# Shaping a minibinder for a histidine kinase/HSP90-like ATPase domain

The target is a histidine kinase/HSP90-like ATPase domain-containing protein from unclassified Eubacteriales, possibly just one domain of it.

Target sequence: MSNNTIKLSLPLNPAYVSTIRLTSSSISERMNFNVSEVEDIKTAISETATYIINSCNPQHCSSFDVTFKMEAEKLFVDILIPTACSDFLESQDNMSLIMIKGCMNEFKVDKDKLNNVTNIHLMKLKG

The site has an acidic helical stretch (Ser36, Glu39, Asp40, Thr43, Glu47), a loop (Gln92, Asp93, Asn94) and a largely hydrophobic helical stretch (Met95, Ser96, Ile98, Met99, Lys101, Gly102, Cys103).

The binder has 63 residues in three helices and starts as: MTLEEFEERIAEILALSRKGYSADEVIEALFRFFEANADSFDPSDPLYRQYRRVERLYRRHRR

All structures and binding outcomes here are computed, not measured in the laboratory. Each step makes substitutions in the incumbent, the best binder so far, and is compared with it.

## 1. What does Val54Ala do?

It brings a large predicted loss. Val54, on the binder's third helix, rests against the target's Met99, and the alanine variant cannot be placed reliably on the target. Removing two methyl groups may leave a gap at the interface or within the binder.

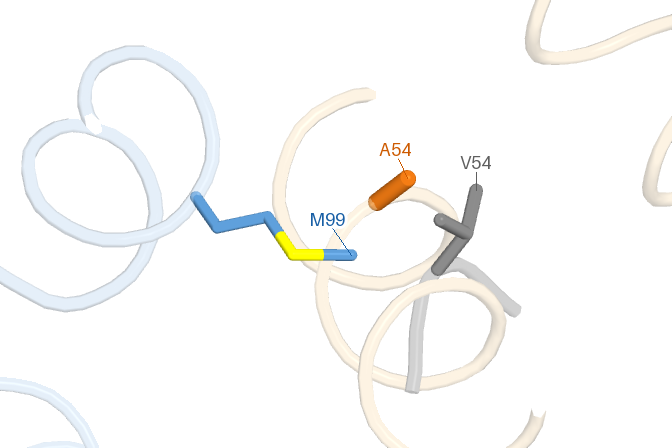
Val54Ala near Met99, with the old side chain gray, the new one orange and target residues blue. Dashes in these pictures mark polar contacts in a single prediction; the description keeps to bonds found in a majority of the models.

## 2. Can Arg53His serve on the same helix?

Predicted affinity decreases. Arg53 forms a salt bridge with the target's Glu47, whereas with histidine the binding mode is uncertain. Shorter and mostly neutral, histidine is probably a poor partner for that carboxylate.

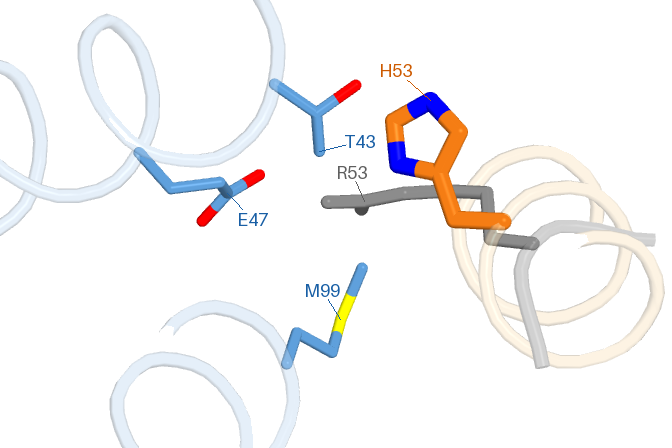
Arg53His with the target's Thr43, Glu47 and Met99.

## 3. How does Gln50Asp fare?

It gives a predicted gain and enters the incumbent. On the third helix, Gln50 only grazes the target's Met95, while Asp50 settles against it. No salt bridge appears, so the benefit may lie in the shorter side chain's fit.

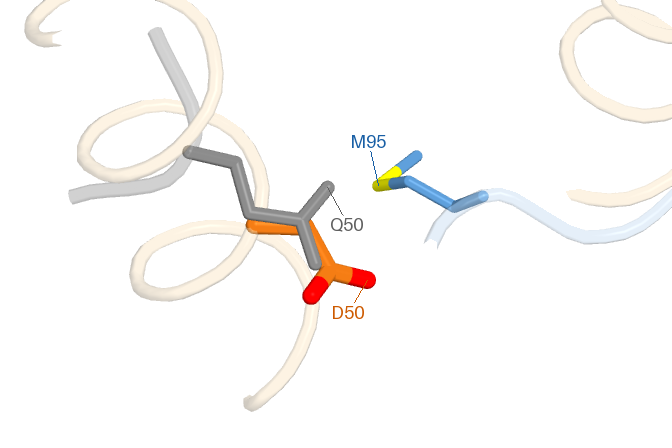
Gln50Asp beside the target's Met95.

## 4. What follows from Ala23Asp, Asp24Glu and Arg60Phe?

Together they are predicted to be very harmful, and no dependable complex emerges. On the second helix, Ala23 lies against the target's Lys101 and Asp24 skims its Gly102. On the third, Arg60 touches the target's Ser36 and Glu39, pairs with Asp40 and hydrogen-bonds to Thr43. Phenylalanine can make neither polar bond, a plausible cause that this step does not isolate.

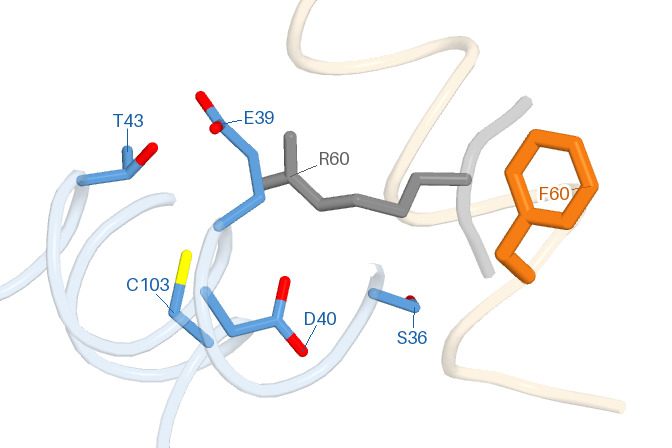
Arg60Phe with the target's Ser36, Glu39, Asp40, Thr43 and Cys103.

## 5. What happens with Leu14Arg?

Predicted affinity decreases sharply. Leu14, on the first helix, nestles among the target's Asp93, Asn94, Met95 and Ile98. Arginine keeps the last two contacts and hydrogen-bonds to the Asp93 backbone, but the binder's Phe34, Arg60 and His61 lose interactions with the target's Met95, Glu39 and Asp40, respectively. A long, charged side chain here seems to unsettle the wider interface.

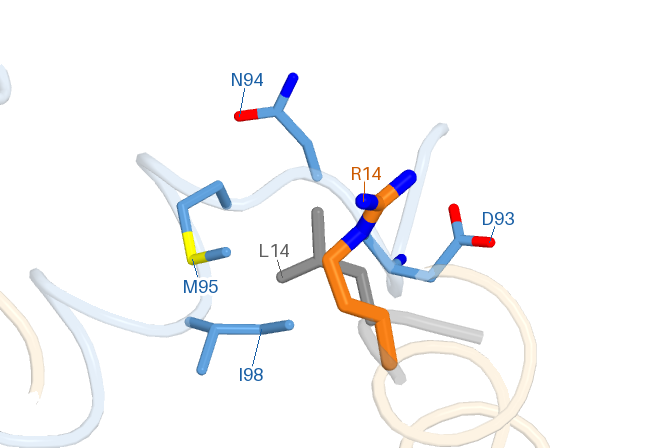
Leu14Arg among the target's Asp93, Asn94, Met95 and Ile98.

## 6. And Ala15Ile, one position along?

The result is a large predicted loss. Both side chains merely brush the target's Asp93, so local contacts do not explain it. Elsewhere, the binder's Arg56 gains a salt bridge to the target's Asp40, but Asp50 leaves the target's Met95, and Arg60 slips from its Ser36 and Glu39 and nears its like-charged Lys124. The binder may have shifted as a whole.

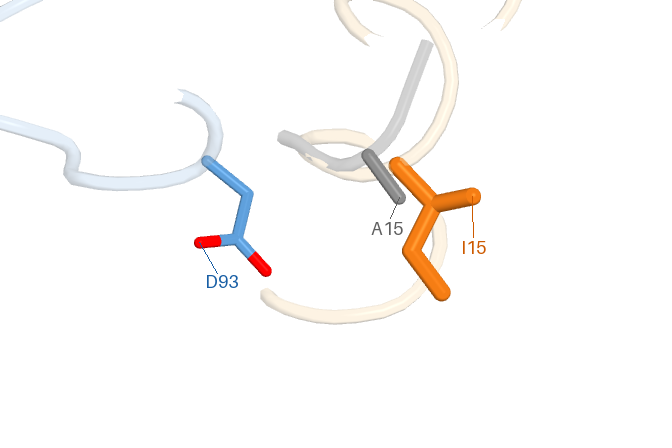
Ala15Ile near the target's Asp93.

## 7. What does Ser17His change?

Predicted affinity increases, and the substitution is kept. Ser17, on the first helix, hydrogen-bonds to the backbone of the target's Gln92; histidine instead leans on its Ile98. Covering more of that hydrophobic side chain appears to be worth more than the lost bond.

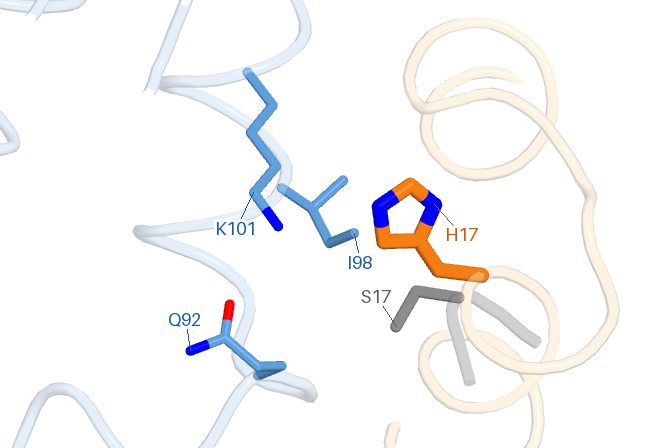
Ser17His with the target's Gln92, Ile98 and Lys101.

## 8. Do Phe6Leu, Arg62Asn and Arg63Pro matter?

The trio is predicted to be helpful, and all three are carried forward. Position 6 is on the first helix and the others form the binder's tail. None touches the target consistently, before or after, and the binder's Val54 loses a contact with the target's Met95. The contacts leave this gain unexplained.

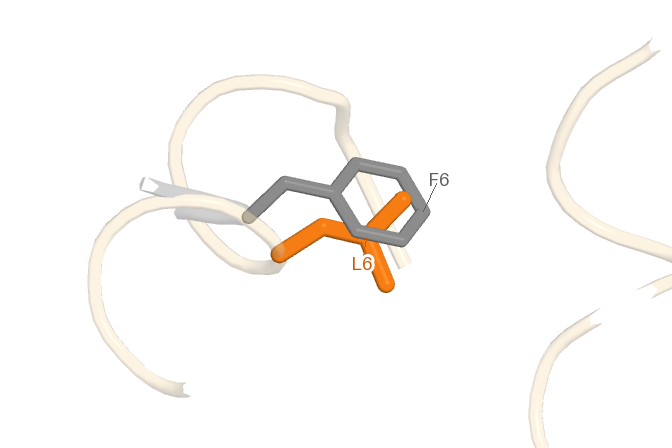
Phe6Leu, with no target residue close enough to draw.

## 9. What comes of Asp24Tyr, Arg32Phe and Arg52Gln?

They produce a predicted loss. Where Asp24 hardly reaches the target's Gly102, tyrosine lies against it and hydrogen-bonds to its backbone. Positions 32 and 52, on the second and third helices, stay clear of the target. The binder's Val54 regains the target's Met95, but Arg60 no longer presses against its Asp40. That change or the removal of two positive charges could outweigh the added contacts.

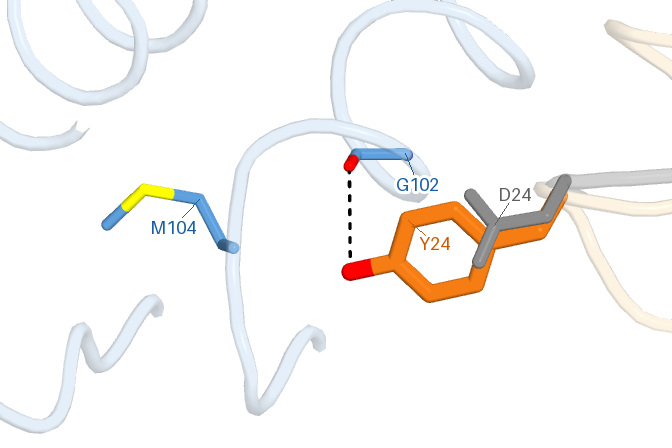
Asp24Tyr by the target's Gly102 and Met104.

## 10. Does Tyr21Leu make a difference?

It is predicted to be harmless, with no clear gain, so the incumbent stands. Neither side chain in this binder loop has a lasting target contact, which may explain the tolerance. The binder's Val54 picks up the target's Met95 again, without evident benefit.

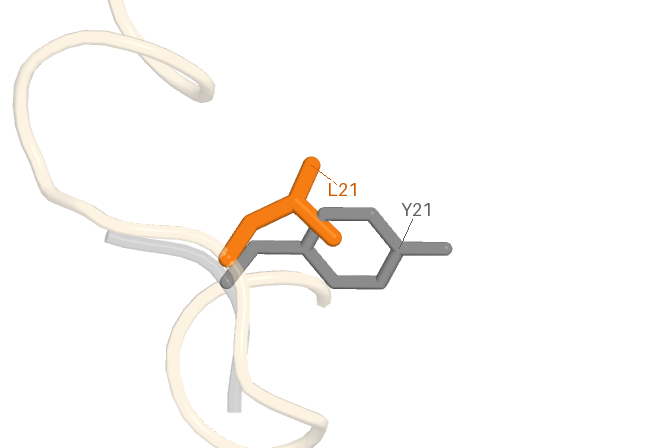
Tyr21Leu, with no target residue near enough to show.

## 11. How do Ala23Met, Asp24Tyr and Leu30Phe combine?

Predicted affinity decreases steeply, and the binder's placement becomes uncertain. All three enlarge second-helix side chains, which face the target's Lys101, Gly102 and Met95, respectively. Crowding is plausible. Tyr24 still allowed a defined complex in step 9, which casts more suspicion on the other two.

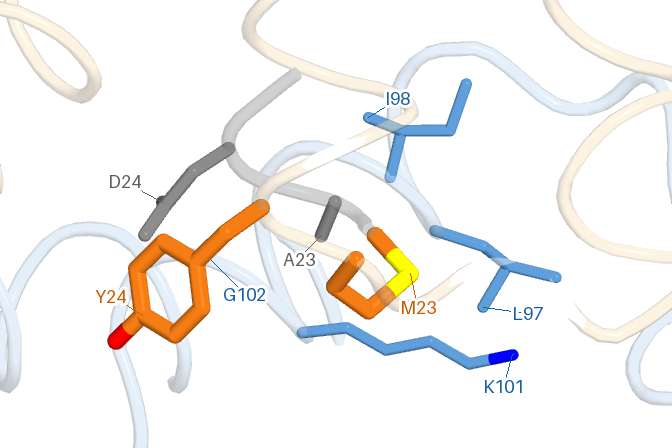
Ala23Met and Asp24Tyr with the target's Leu97, Ile98, Lys101 and Gly102.

## 12. What about Ala15Asn, His17Tyr and Asp50Leu?

This set is predicted to be strongly harmful, leaving no trustworthy arrangement to inspect. In the incumbent, Ala15 skirts the target's Asp93, His17 touches its Ile98 and hydrogen-bonds to its Lys101, and Asp50 meets its Met95. Tyrosine may be too long for position 17, or position 15 may again resist enlargement; the effects cannot be separated.

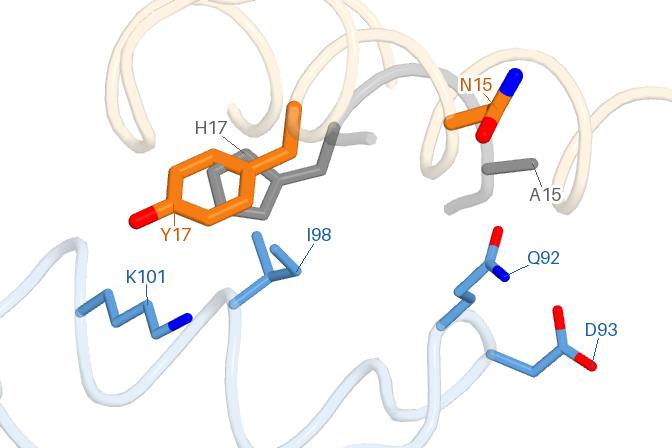
His17Tyr and Ala15Asn with the target's Gln92, Asp93, Ile98 and Lys101.

## 13. Where do Ile27Gly, Arg60Tyr and His61Tyr lead?

They lead to a large predicted loss, with the docking unresolved. Glycine removes the side chain that Ile27 lays on the target's Ile98 and may loosen the second helix. The tyrosines replace Arg60 and His61, which both bond to the target's Asp40. Either the hydrophobic or the polar disruption could be responsible.

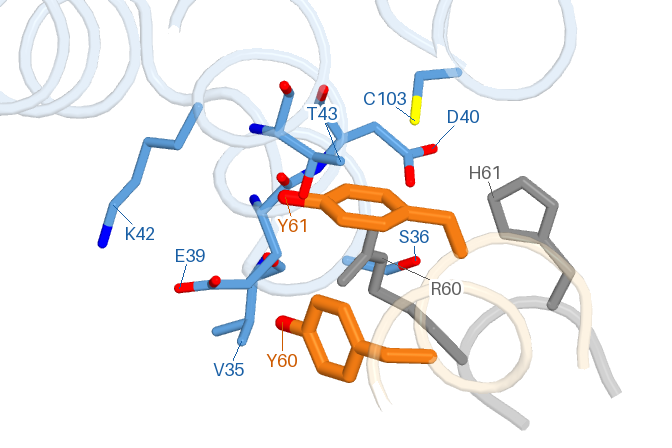
His61Tyr and Arg60Tyr, laid onto the incumbent's pose, near the target's Ser36, Glu39, Asp40 and Thr43.

## 14. What is the effect of Leu30Ile, Val54Leu and Leu57Asn?

Predicted affinity decreases greatly, and the model finds no convincing fit. In the incumbent, Leu30 contacts the target's Met95, Val54 lightly touches its Met95 and Met99, and Leu57 covers its Met99 and Cys103. Polar asparagine likely suits this greasy surface poorly, though the two shape changes may contribute.

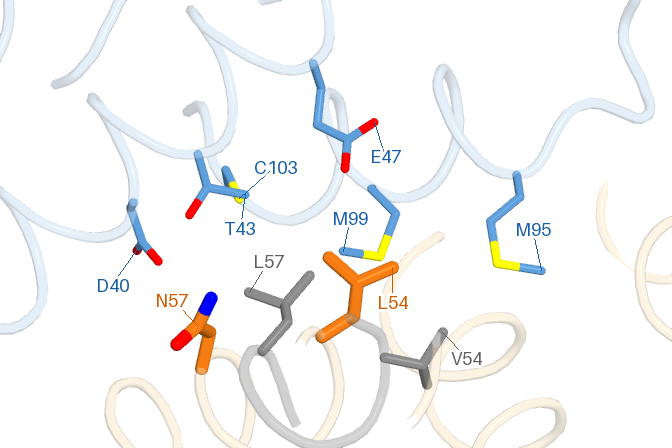
Leu57Asn and Val54Leu, overlaid on the incumbent's pose, near the target's Met95, Met99 and Cys103.

## 15. How does His17Asp compare?

Predicted affinity is essentially unchanged, and the incumbent keeps histidine. Aspartate preserves the contact with the target's Ile98 and turns the hydrogen bond to its Lys101 into a salt bridge. Reaching both residues seems to matter more than charge, perhaps because an exposed ion pair adds little.

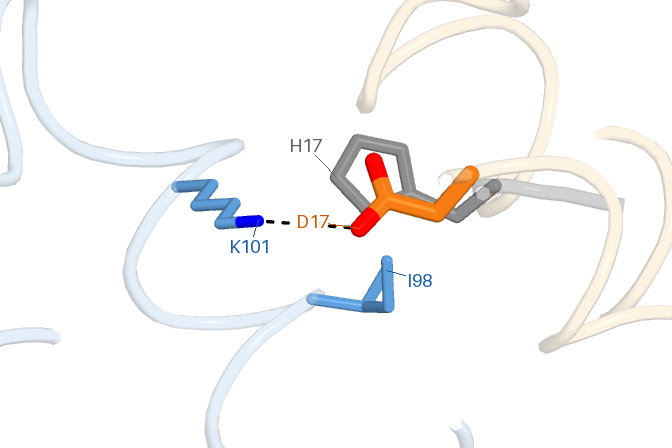
His17Asp between the target's Ile98 and Lys101.

## 16. What do Ala23Val, Ile27Met and Asp50Thr bring?

A large predicted loss follows. The new residues keep their predecessors' target partners: Lys101, Ile98 and Met95, respectively. However, the binder's His17 loses its hydrogen bond to the target's Lys101. That alone hardly explains the size of the drop, and the same partners may conceal a poorer fit.

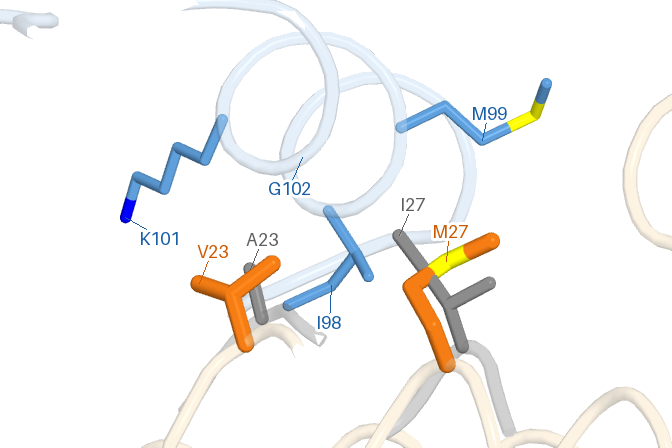
Ala23Val and Ile27Met with the target's Ile98, Met99, Lys101 and Gly102.

## 17. How do Leu14Tyr, Ala15His and Ala23Tyr turn out?

They are predicted to be severely harmful, with no well-defined complex. Rings replace Leu14, which fits between the target's loop and Ile98, and the alanines beside its Asp93 and Lys101. Added bulk probably obstructs a close approach, though no single substitution can be blamed.

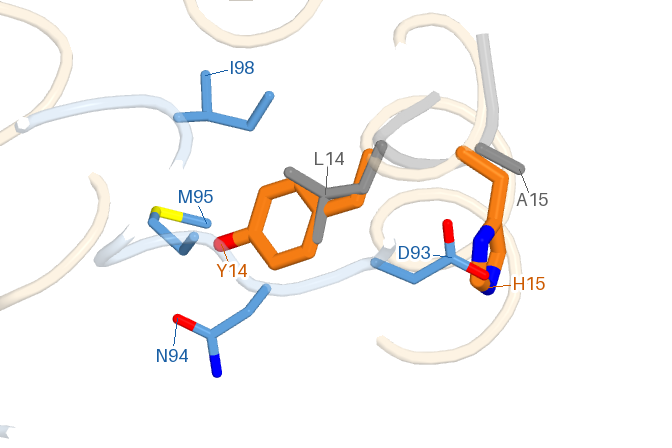
Leu14Tyr and Ala15His, superimposed on the incumbent's pose, with the target's Asp93, Asn94, Met95 and Ile98.

## Which design leads, and what does this target want?

The best design comes from step 8 and carries Phe6Leu, Ser17His, Gln50Asp, Arg62Asn and Arg63Pro. It shows a large predicted gain over the start, with a confidently modelled interface.

Final sequence: MTLEELEERIAEILALHRKGYSADEVIEALFRFFEANADSFDPSDPLYRDYRRVERLYRRHNP

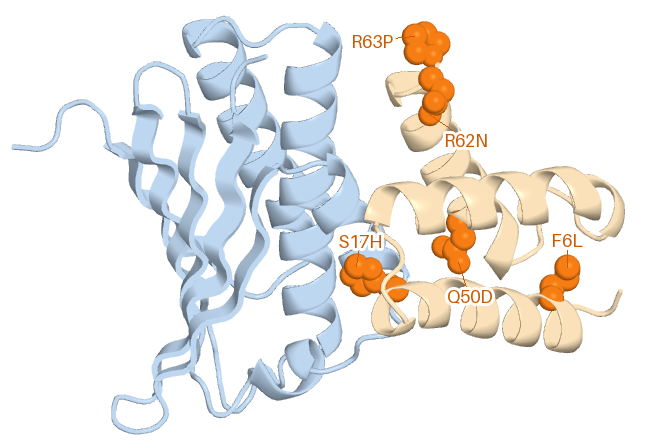
The final complex, with the target pale blue, the binder pale orange and side chains that differ from the start as orange spheres.

The predictions favor closely fitted hydrophobic side chains over the target's Met95, Ile98, Met99 and Cys103, supplied by the binder's Leu14, Val26, Ile27, Leu30, Phe34 and Leu57. Alongside them, they favor valine over alanine at position 54, aspartate over glutamine at 50, and histidine or aspartate at 17, reaching the target's Ile98 and Lys101.

The target's acids are met by basic and polar binder residues: Arg18 at Asp93, Arg53 at Glu47, and Arg60 and His61 at Asp40.

The modelled outcomes argue against arginine at binder position 14, histidine at 53 and isoleucine at 15. More tentatively, since the evidence comes from combined substitutions, they discourage enlarging Ala23, making Leu57 polar or replacing Arg60 with an aromatic ring.